# Designing a minibinder for a bacterial DUF1844 protein

The target is a bacterial protein containing DUF1844, a domain of unknown function, and the sequence used here may be just one domain of it. The site combines a largely hydrophobic helical face with a neighbouring loop.

Target sequence: MDAAVGDDSLRGAGRRPLDFSTFLISLGTSALVQLGEAPDPTTGGQMTADITGARQTIDLLGIIEEKTRGNLSESEDALLKNLLRDLRLRAIQGNRQEQ

Starting 77-residue minibinder: MDEDIEDLFEELFELLQKVPSGSPIADFFRKQFETLVEAYRRIRKNKDGENSPEAIRRLKRYLRFLLRLFKRLLKKQ

Folding the sequences together gives this model.
Amino acid sequence: MDAAVGDDSLRGAGRRPLDFSTFLISLGTSALVQLGEAPDPTTGGQMTADITGARQTIDLLGIIEEKTRGNLSESEDALLKNLLRDLRLRAIQGNRQEQ
Amino acid sequence: MDEDIEDLFEELFELLQKVPSGSPIADFFRKQFETLVEAYRRIRKNKDGENSPEAIRRLKRYLRFLLRLFKRLLKKQ
């Protein structure tokens, strides 16, 4: 049974201890890439926008904030709130620039 | 004056030296650093381009964002 690709994915995603703050940062930076505010590692650093995708990612962070309320450390809560505030502001500014 | 983008790159590189290779935090920020270097090289190759200051400003903003997050994570560790 060869599951090298599947096993790597499972080892990275499902069983390894992933710090929650690192998880939040990964989502936040993905939203920045989709906003065109960060270089995309899959395209050699190109900065192109996918505003619909960015909104979906920001909405996911919002759902996470709502579902984790009262269960985060002070630093985790501050990180998530700062990420959401910054991303939402950038998404509004990005929409205005394209109009 | 404003901080040069090269100072921001140097600061991120120094933080990366403080974290063991192979940790998820180090791997994430190292990948971001490499991607930023490549993006910066693309901008420099077009240094006569009319949008270079705006592109540099966006990279600086993202670099500052990453530095704030990295420092916050290192305080917890």

The binder initially lays its second and third helices against target Ile25, Thr29, Leu32 and Leu83, and against the loop from target Glu37 to Met47. All structures and outcomes here come from computation, not measurement, so real binding may differ.

Every mutation is in the binder. Each variant is compared with the parent sequence, meaning the best design up to that point.

## 1. Would Ala39→Gly/Lys76→Glu be a step backward for this binder?

Yes, predicted binding worsens, and the variant cannot be placed reliably on the target. Binder Ala39, in helix 2, rests against target Pro39 and Gly45. Glycine removes its methyl group and may loosen the helix. The charge reversal at loop position 76 affects a residue with no consistent contact, so its role is unclear. The parent sequence stays.

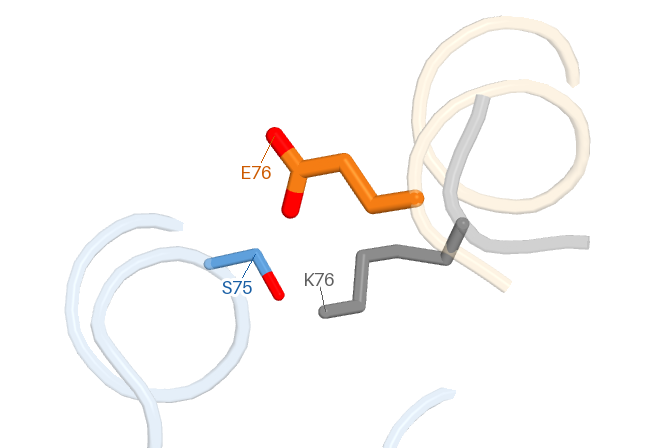
Lys76→Glu near target Ser75, with the variant overlaid on the parent's pose; in close-ups the old side chain is gray, the new one orange and target residues blue. These views use one predicted model apiece and draw its polar contacts as dashes; the text goes by what most predictions agree on, which may be fewer bonds.

## 2. Does Ile25→Val/Arg42→Glu/Phe65→Asp/Leu73→Ile impair binding?

Yes, binding is predicted to suffer, and no dependable pose emerges. In helix 3, binder Phe65 lies against target Leu32 and Leu83. Aspartate would put a charge on that hydrophobic patch, a plausible cause of the loss. Binder Leu73 also contacts target Ile25, while binder Ile25 and Arg42 only graze the target. None of the mutations is kept.

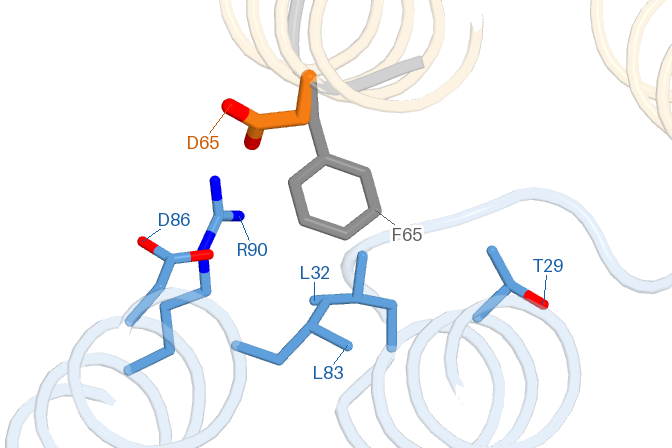
Phe65→Asp overlaid on the parent's pose, near target Leu32, Leu83 and Asp86.

## 3. Does the Glu38→His/Arg61→Tyr/Tyr62→Leu/Phe65→His variant outperform the parent sequence?

No, it underperforms in the prediction, with its position left uncertain. Binder Tyr62 spans target Thr29, Leu32, Ala38 and Pro39, a surface that leucine may cover less well. Histidine is more polar than Phe65, and replacing Arg61 removes a salt bridge to target Glu37. Binder Glu38 hardly reaches target Gly44, so the helix 3 mutations are the likelier causes. The parent is retained.

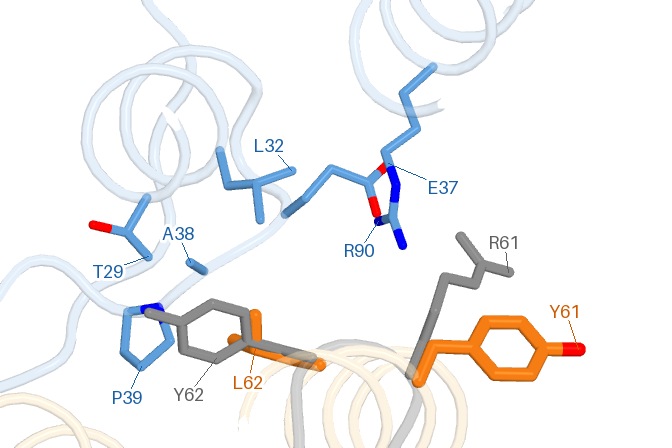
Tyr62→Leu/Arg61→Tyr overlaid on the parent's pose, beside target Leu32, Glu37 and Pro39.

## 4. Can you tell whether Pro24→Ser/Ile25→Gln improves or worsens binding?

It improves predicted binding. At the start of helix 2, binder Pro24 only brushes target Arg16 and Thr22, and binder Ile25 likewise skims Thr22. Now Ser24 settles against target Pro17, Gln25 hydrogen-bonds to target Asp19, and binder Phe29 gains contact with target Ile25. Polar side chains seem able to engage this edge of the site, though neither mutation can be credited alone. This variant becomes the parent sequence.

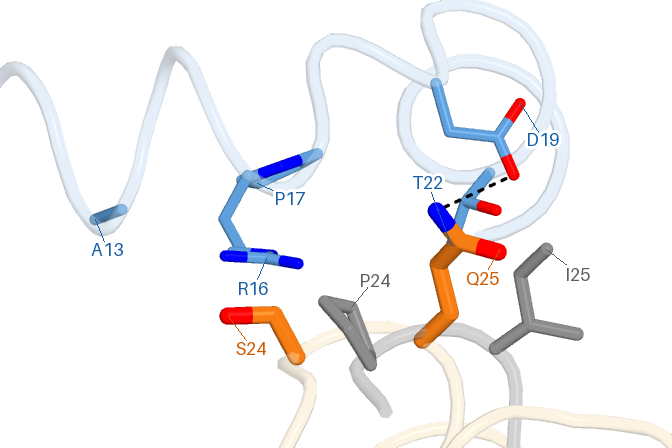
Pro24→Ser/Ile25→Gln with target Pro17, Asp19 and Thr22.

## 5. Is the Glu38→Lys/Ala39→Ser/Phe65→Trp variant worth pursuing?

Yes, it is expected to bind better. Binder Trp65 keeps phenylalanine's contacts with target Leu32 and Leu83, extends to target Ile25, Gly28 and Thr29, and hydrogen-bonds to target Asp86. Its broad ring and NH group suit a hydrophobic patch bordered by an acid.

Binder Ser39 preserves alanine's fit and adds a hydrogen bond to the backbone of target Gly45. Lys38, like the glutamate before it, scarcely meets target Gly44, and binder Ser24 gains contact with target Leu18. The gain belongs to the set, and all three mutations carry forward.

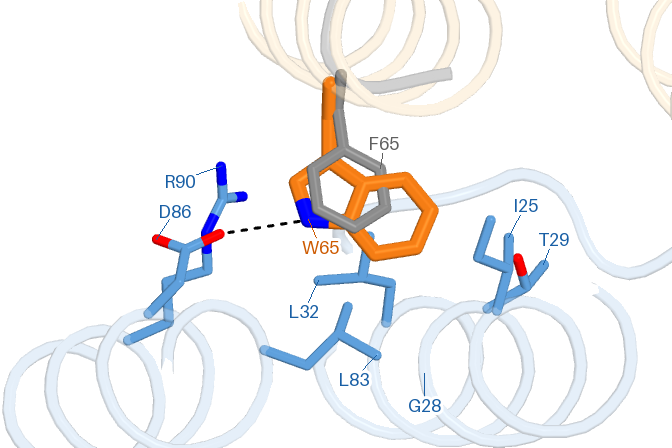
Phe65→Trp among target Ile25, Thr29, Leu32, Leu83 and Asp86.

## 6. Does Phe28→Ser/Phe29→Trp/Trp65→Met/Lys76→His damage the interface?

Yes, predicted binding suffers badly, and no trustworthy pose remains. Binder Phe28 covers target Thr22, Ile25, Ser26 and Thr29, which serine is too small to do. Methionine lacks both the ring of Trp65 and its ability to donate a hydrogen bond to target Asp86. These losses could explain the result, although Phe29, against target Ile25, and Lys76, now against target Ser75, change too. The variant is dropped.

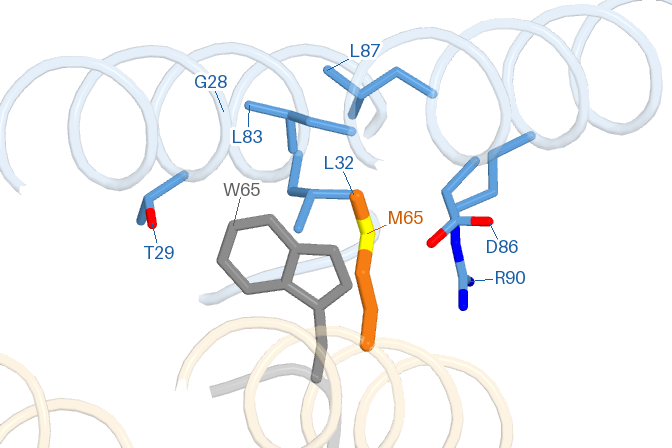
Trp65→Met near target Leu32, Leu83 and Asp86.

## 7. Would Phe28→Tyr/Leu36→Val/Lys38→Arg/Tyr62→Leu be a step backward?

Yes, a large one in the prediction, which finds no convincing placement. Binder Leu36 and Tyr62 both contact target Pro39, and shrinking them together may leave it poorly covered. Tyr28 adds a hydroxyl to a ring lying against the target helix, while Arg38 keeps the charge at a marginal position. Leu62 again appears in a losing variant, hinting that this position prefers a ring. The parent stands.

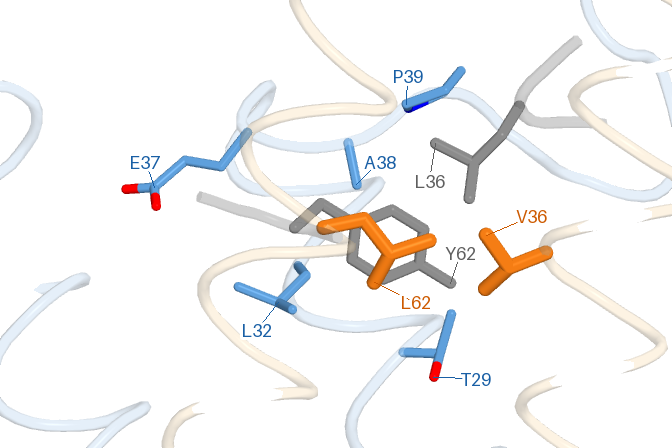
Tyr62→Leu/Leu36→Val beside target Leu32, Ala38 and Pro39.

## 8. Does Ser24→Trp/Phe29→Tyr/Lys38→Ser impair binding?

Yes, modelled binding is severely impaired, and the pose becomes unreliable. In the parent, binder Ser24 hydrogen-bonds to the backbone of target Pro17 and nestles against target Leu18. Bulky tryptophan is unlikely to reproduce that close fit. Tyr29 also adds polarity to a side chain that meets target Ile25, whereas Lys38 has little contact to lose. Nothing carries forward.

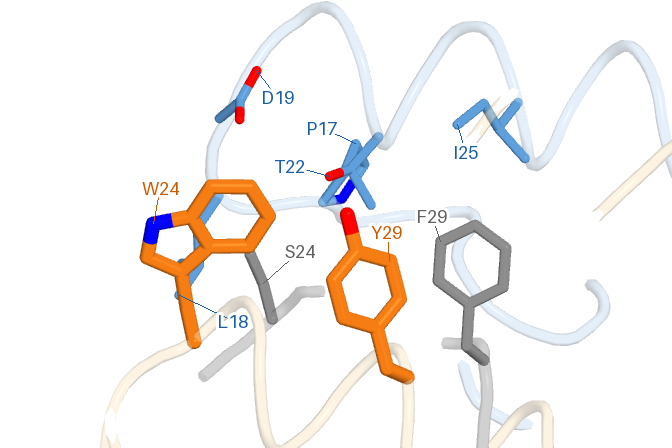
Ser24→Trp/Phe29→Tyr near target Pro17, Leu18 and Ile25.

## 9. Does the Met1→Ser/Tyr62→Phe/Leu69→Lys/Arg72→Gln variant outperform the parent sequence?

Yes, it is predicted to outperform it. Binder Phe62 retains tyrosine's contacts with target Thr29, Leu32, Ala38 and Pro39, suggesting that the hydroxyl is dispensable. Lys69 keeps leucine's contact with target Ile25 and also reaches target Leu79, probably through the hydrocarbon part of its long side chain.

Meanwhile, Gln72 only grazes target Leu79, where arginine rested, and position 1 has no lasting contact before or after. Binder Leu59 loses target Met47, and Trp65 loses target Gly28. With this mix of gains and losses, the contacts do not clearly explain the improvement. All four mutations enter the parent sequence.

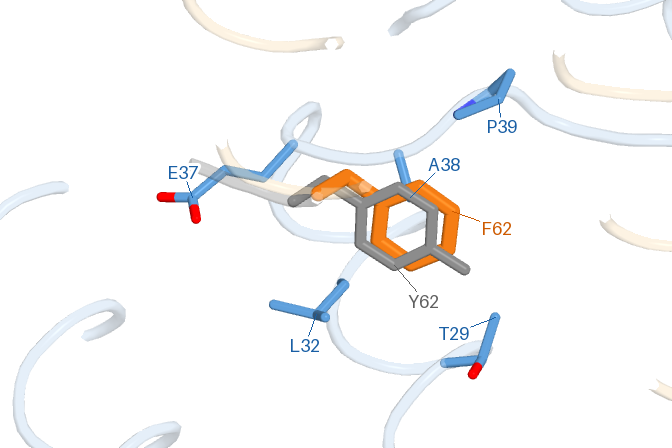
Tyr62→Phe with target Thr29, Leu32, Ala38 and Pro39.

## 10. Can you tell whether Ser21→Pro/Asn51→Thr improves or worsens binding?

Neither; it looks neutral in the prediction. Both positions lie in binder loops and make no consistent target contact before or after mutation, which fits the lack of effect. The parent is kept.

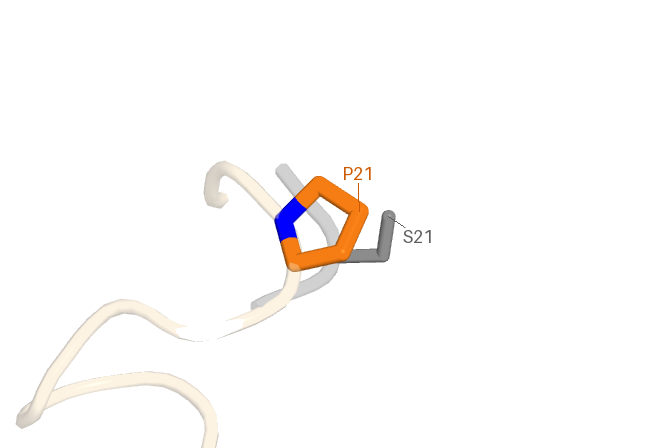
Ser21→Pro, with no target residue close enough to be drawn.

## 11. Is the Gln25→Met/Lys38→Gln/Arg61→Lys/Phe62→Lys variant worth pursuing?

No, it is expected to bind far worse and has no well-defined pose. Lys62 replaces a ring with a flexible, charged chain on the largely nonpolar surface around target Leu32 and Pro39, making it the leading suspect. Binder Gln25 and Lys38 make only glancing contacts in this parent. Arg61 no longer shows its salt bridge and sits near the like charge of target Arg90, a repulsion that lysine would probably retain. The variant is set aside.

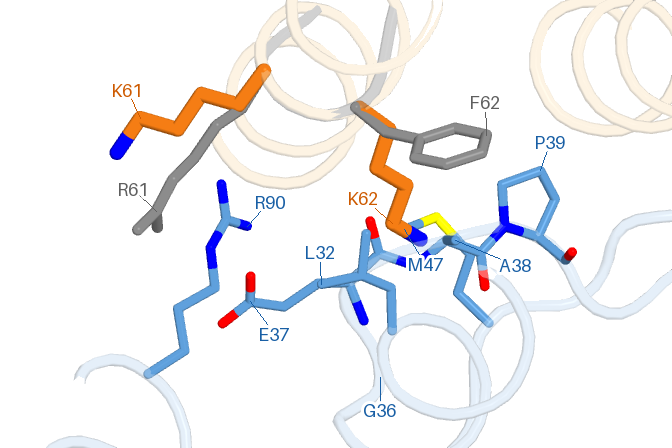
Phe62→Lys/Arg61→Lys overlaid on the parent's pose, near target Leu32, Pro39 and Arg90.

## 12. Does Ser23→Gly/Ser39→Phe/Arg58→Leu/Leu59→Lys damage the interface?

Yes, binding is predicted to fall sharply, with no secure placement on the target. Phenylalanine cannot make the side-chain hydrogen bond from binder Ser39 to target Gly45, and may crowd the loop. Lys59 brings a charge to where leucine meets target Pro39, and Leu58 shortens the side chain lying along target Met47. Binder Ser23 has no regular contact, so disruption at the target loop is the likelier explanation. The parent stays.

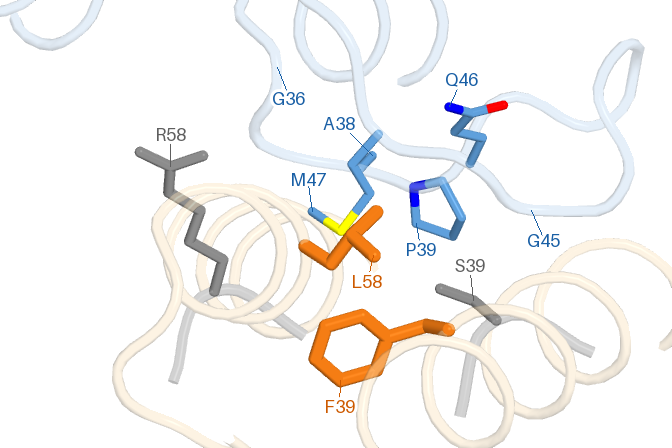
Ser39→Phe/Arg58→Leu overlaid on the parent's pose, beside target Pro39, Gly45 and Met47.

## 13. Would Ser39→Ala/Arg42→Gly/Arg61→Lys/Leu73→Val be a step backward?

Yes, modelled binding worsens. Binder Ala39 still fits against target Pro39 and Gly45 but lacks serine's hydrogen bond. Gly42 gives up arginine's contact with target Gln46, and Val73 only skims target Ser21 and Ile25, which leucine reaches well. Lys61 remains near the positive charge of target Arg90. Several small losses probably add up, and the mutations are discarded.

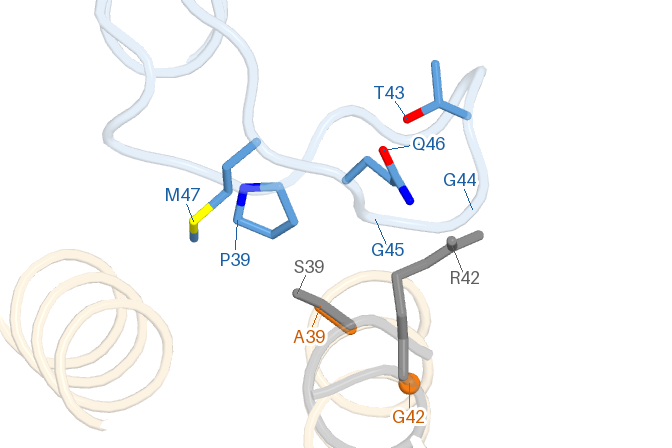
Ser39→Ala/Arg42→Gly beside target Pro39, Gly45 and Gln46.

## 14. Does Gln25→His/Phe29→Trp/Leu36→Ile/Ser39→Lys impair binding?

Yes, predicted binding is greatly impaired. Some contacts do improve: binder His25 hydrogen-bonds to target Asp19, and Trp29 meets target Ile25 more fully than phenylalanine. Binder Trp65 regains target Gly28, and Lys69 reaches target Leu83.

At the target loop, however, Ile36 loses leucine's contact with Pro39. Binder Lys39 still touches that proline but loses both the contact and the hydrogen bond with target Gly45. The grip on the loop appears to matter more than the additions elsewhere. The parent is retained.

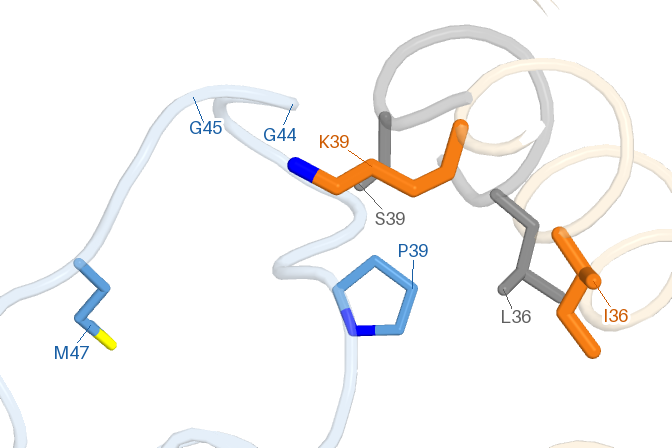
Ser39→Lys/Leu36→Ile near target Pro39 and Gly45.

## 15. Does the Tyr40→Trp/Arg42→Leu variant outperform the parent sequence?

No, it falls far short in the prediction, and the binder shifts on the target. Binder Leu42 lies against target Gly45 in place of arginine's contact with target Gln46. Position 40 makes no stable contact as either residue, though a larger ring might disturb the binder's own packing. The contacts alone do not explain so large a loss. Neither mutation is kept.

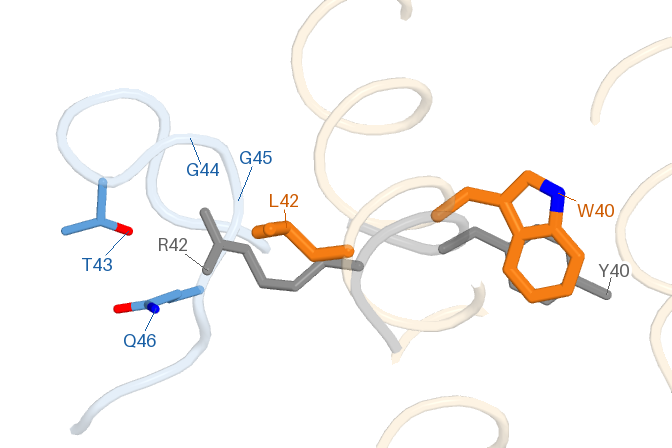
Arg42→Leu/Tyr40→Trp near target Gly44, Gly45 and Gln46.

## 16. Can you tell whether Ser24→Pro/Arg42→Lys/Arg61→Ile/Lys76→Leu improves or worsens binding?

It worsens predicted binding greatly and leaves the pose in doubt. Proline cannot donate the hydrogen bond that binder Ser24 makes to target Pro17. Lys42 and Leu76 replace residues that contact target Gln46 and Ser75, respectively. Ile61 removes the like charge near target Arg90, but any benefit is hidden by the overall loss. The parent stands.

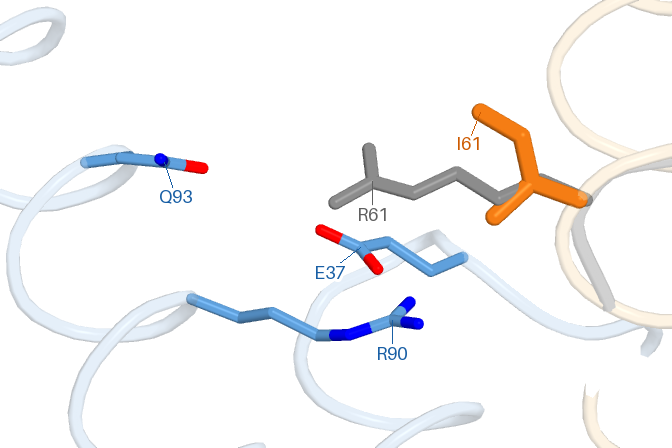
Arg61→Ile overlaid on the parent's pose, near target Glu37, Arg90 and Gln93.

## 17. Is the Gln25→Tyr/Asp27→Gln/Arg58→Asn/Lys69→Phe variant worth pursuing?

No, it is expected to bind much worse, and its placement is unreliable. Asparagine may be too short to reach target Met47 as binder Arg58 does. Phe69 puts a rigid ring where flexible lysine lies against target Ile25 and Leu79, so added hydrophobicity need not mean a better fit. Tyr25 enlarges a residue that just brushes target Asp19 and Thr22, while Asp27 has no consistent contact. The cause cannot be isolated, and the variant is dropped.

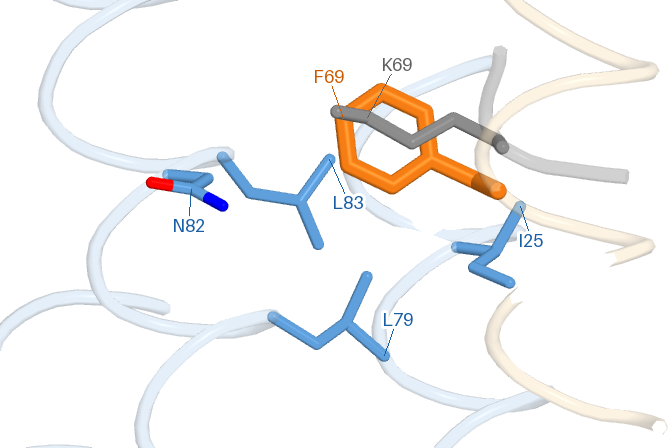
Lys69→Phe near target Ile25, Leu79 and Leu83.

## The best design

Variant 9, which includes the mutations of variants 4 and 5, is the best overall. It is predicted to bind far better than the starting design, with a confidently modelled interface.

Final sequence: SDEDIEDLFEELFELLQKVPSGSSQADFFRKQFETLVKSYRRIRKNKDGENSPEAIRRLKRFLRWLLRKFKQLLKKQ

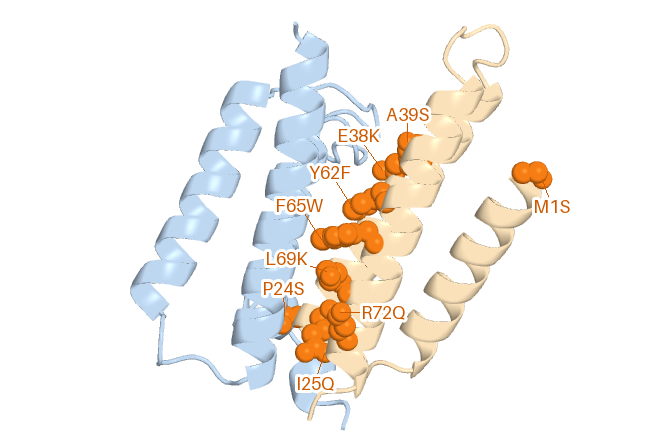
The final complex, with the target in pale blue, the binder in pale orange and side chains that differ from the start as orange spheres.

## What this target wants

Mutations were always tested in groups, so preferences at single positions are inferences.

On the target's helical face, the predictions favor aromatic side chains: binder Phe28 over target Thr22, Ile25 and Ser26, Phe62 between target Leu32 and Pro39, and Trp65 across target Ile25, Leu32 and Leu83 with a hydrogen bond to Asp86. Binder Lys69 and Leu73 extend this surface with long aliphatic chains.

At the target's loops, they favor serine at binder positions 24 and 39, small enough to fit closely and able to hydrogen-bond to the backbones of target Pro17 and Gly45. Binder Thr35, Leu36 and Leu59 surround target Pro39, while Arg42 and Arg58 reach target Gln46 and Met47.

The predictions disfavor bulk at binder positions 24 and 39, charge or loss of the ring at 62 and 65, and shorter side chains around target Pro39. Binder Arg61 and Arg68 remain close to target Arg90, but no variant shows that relieving this repulsion helps.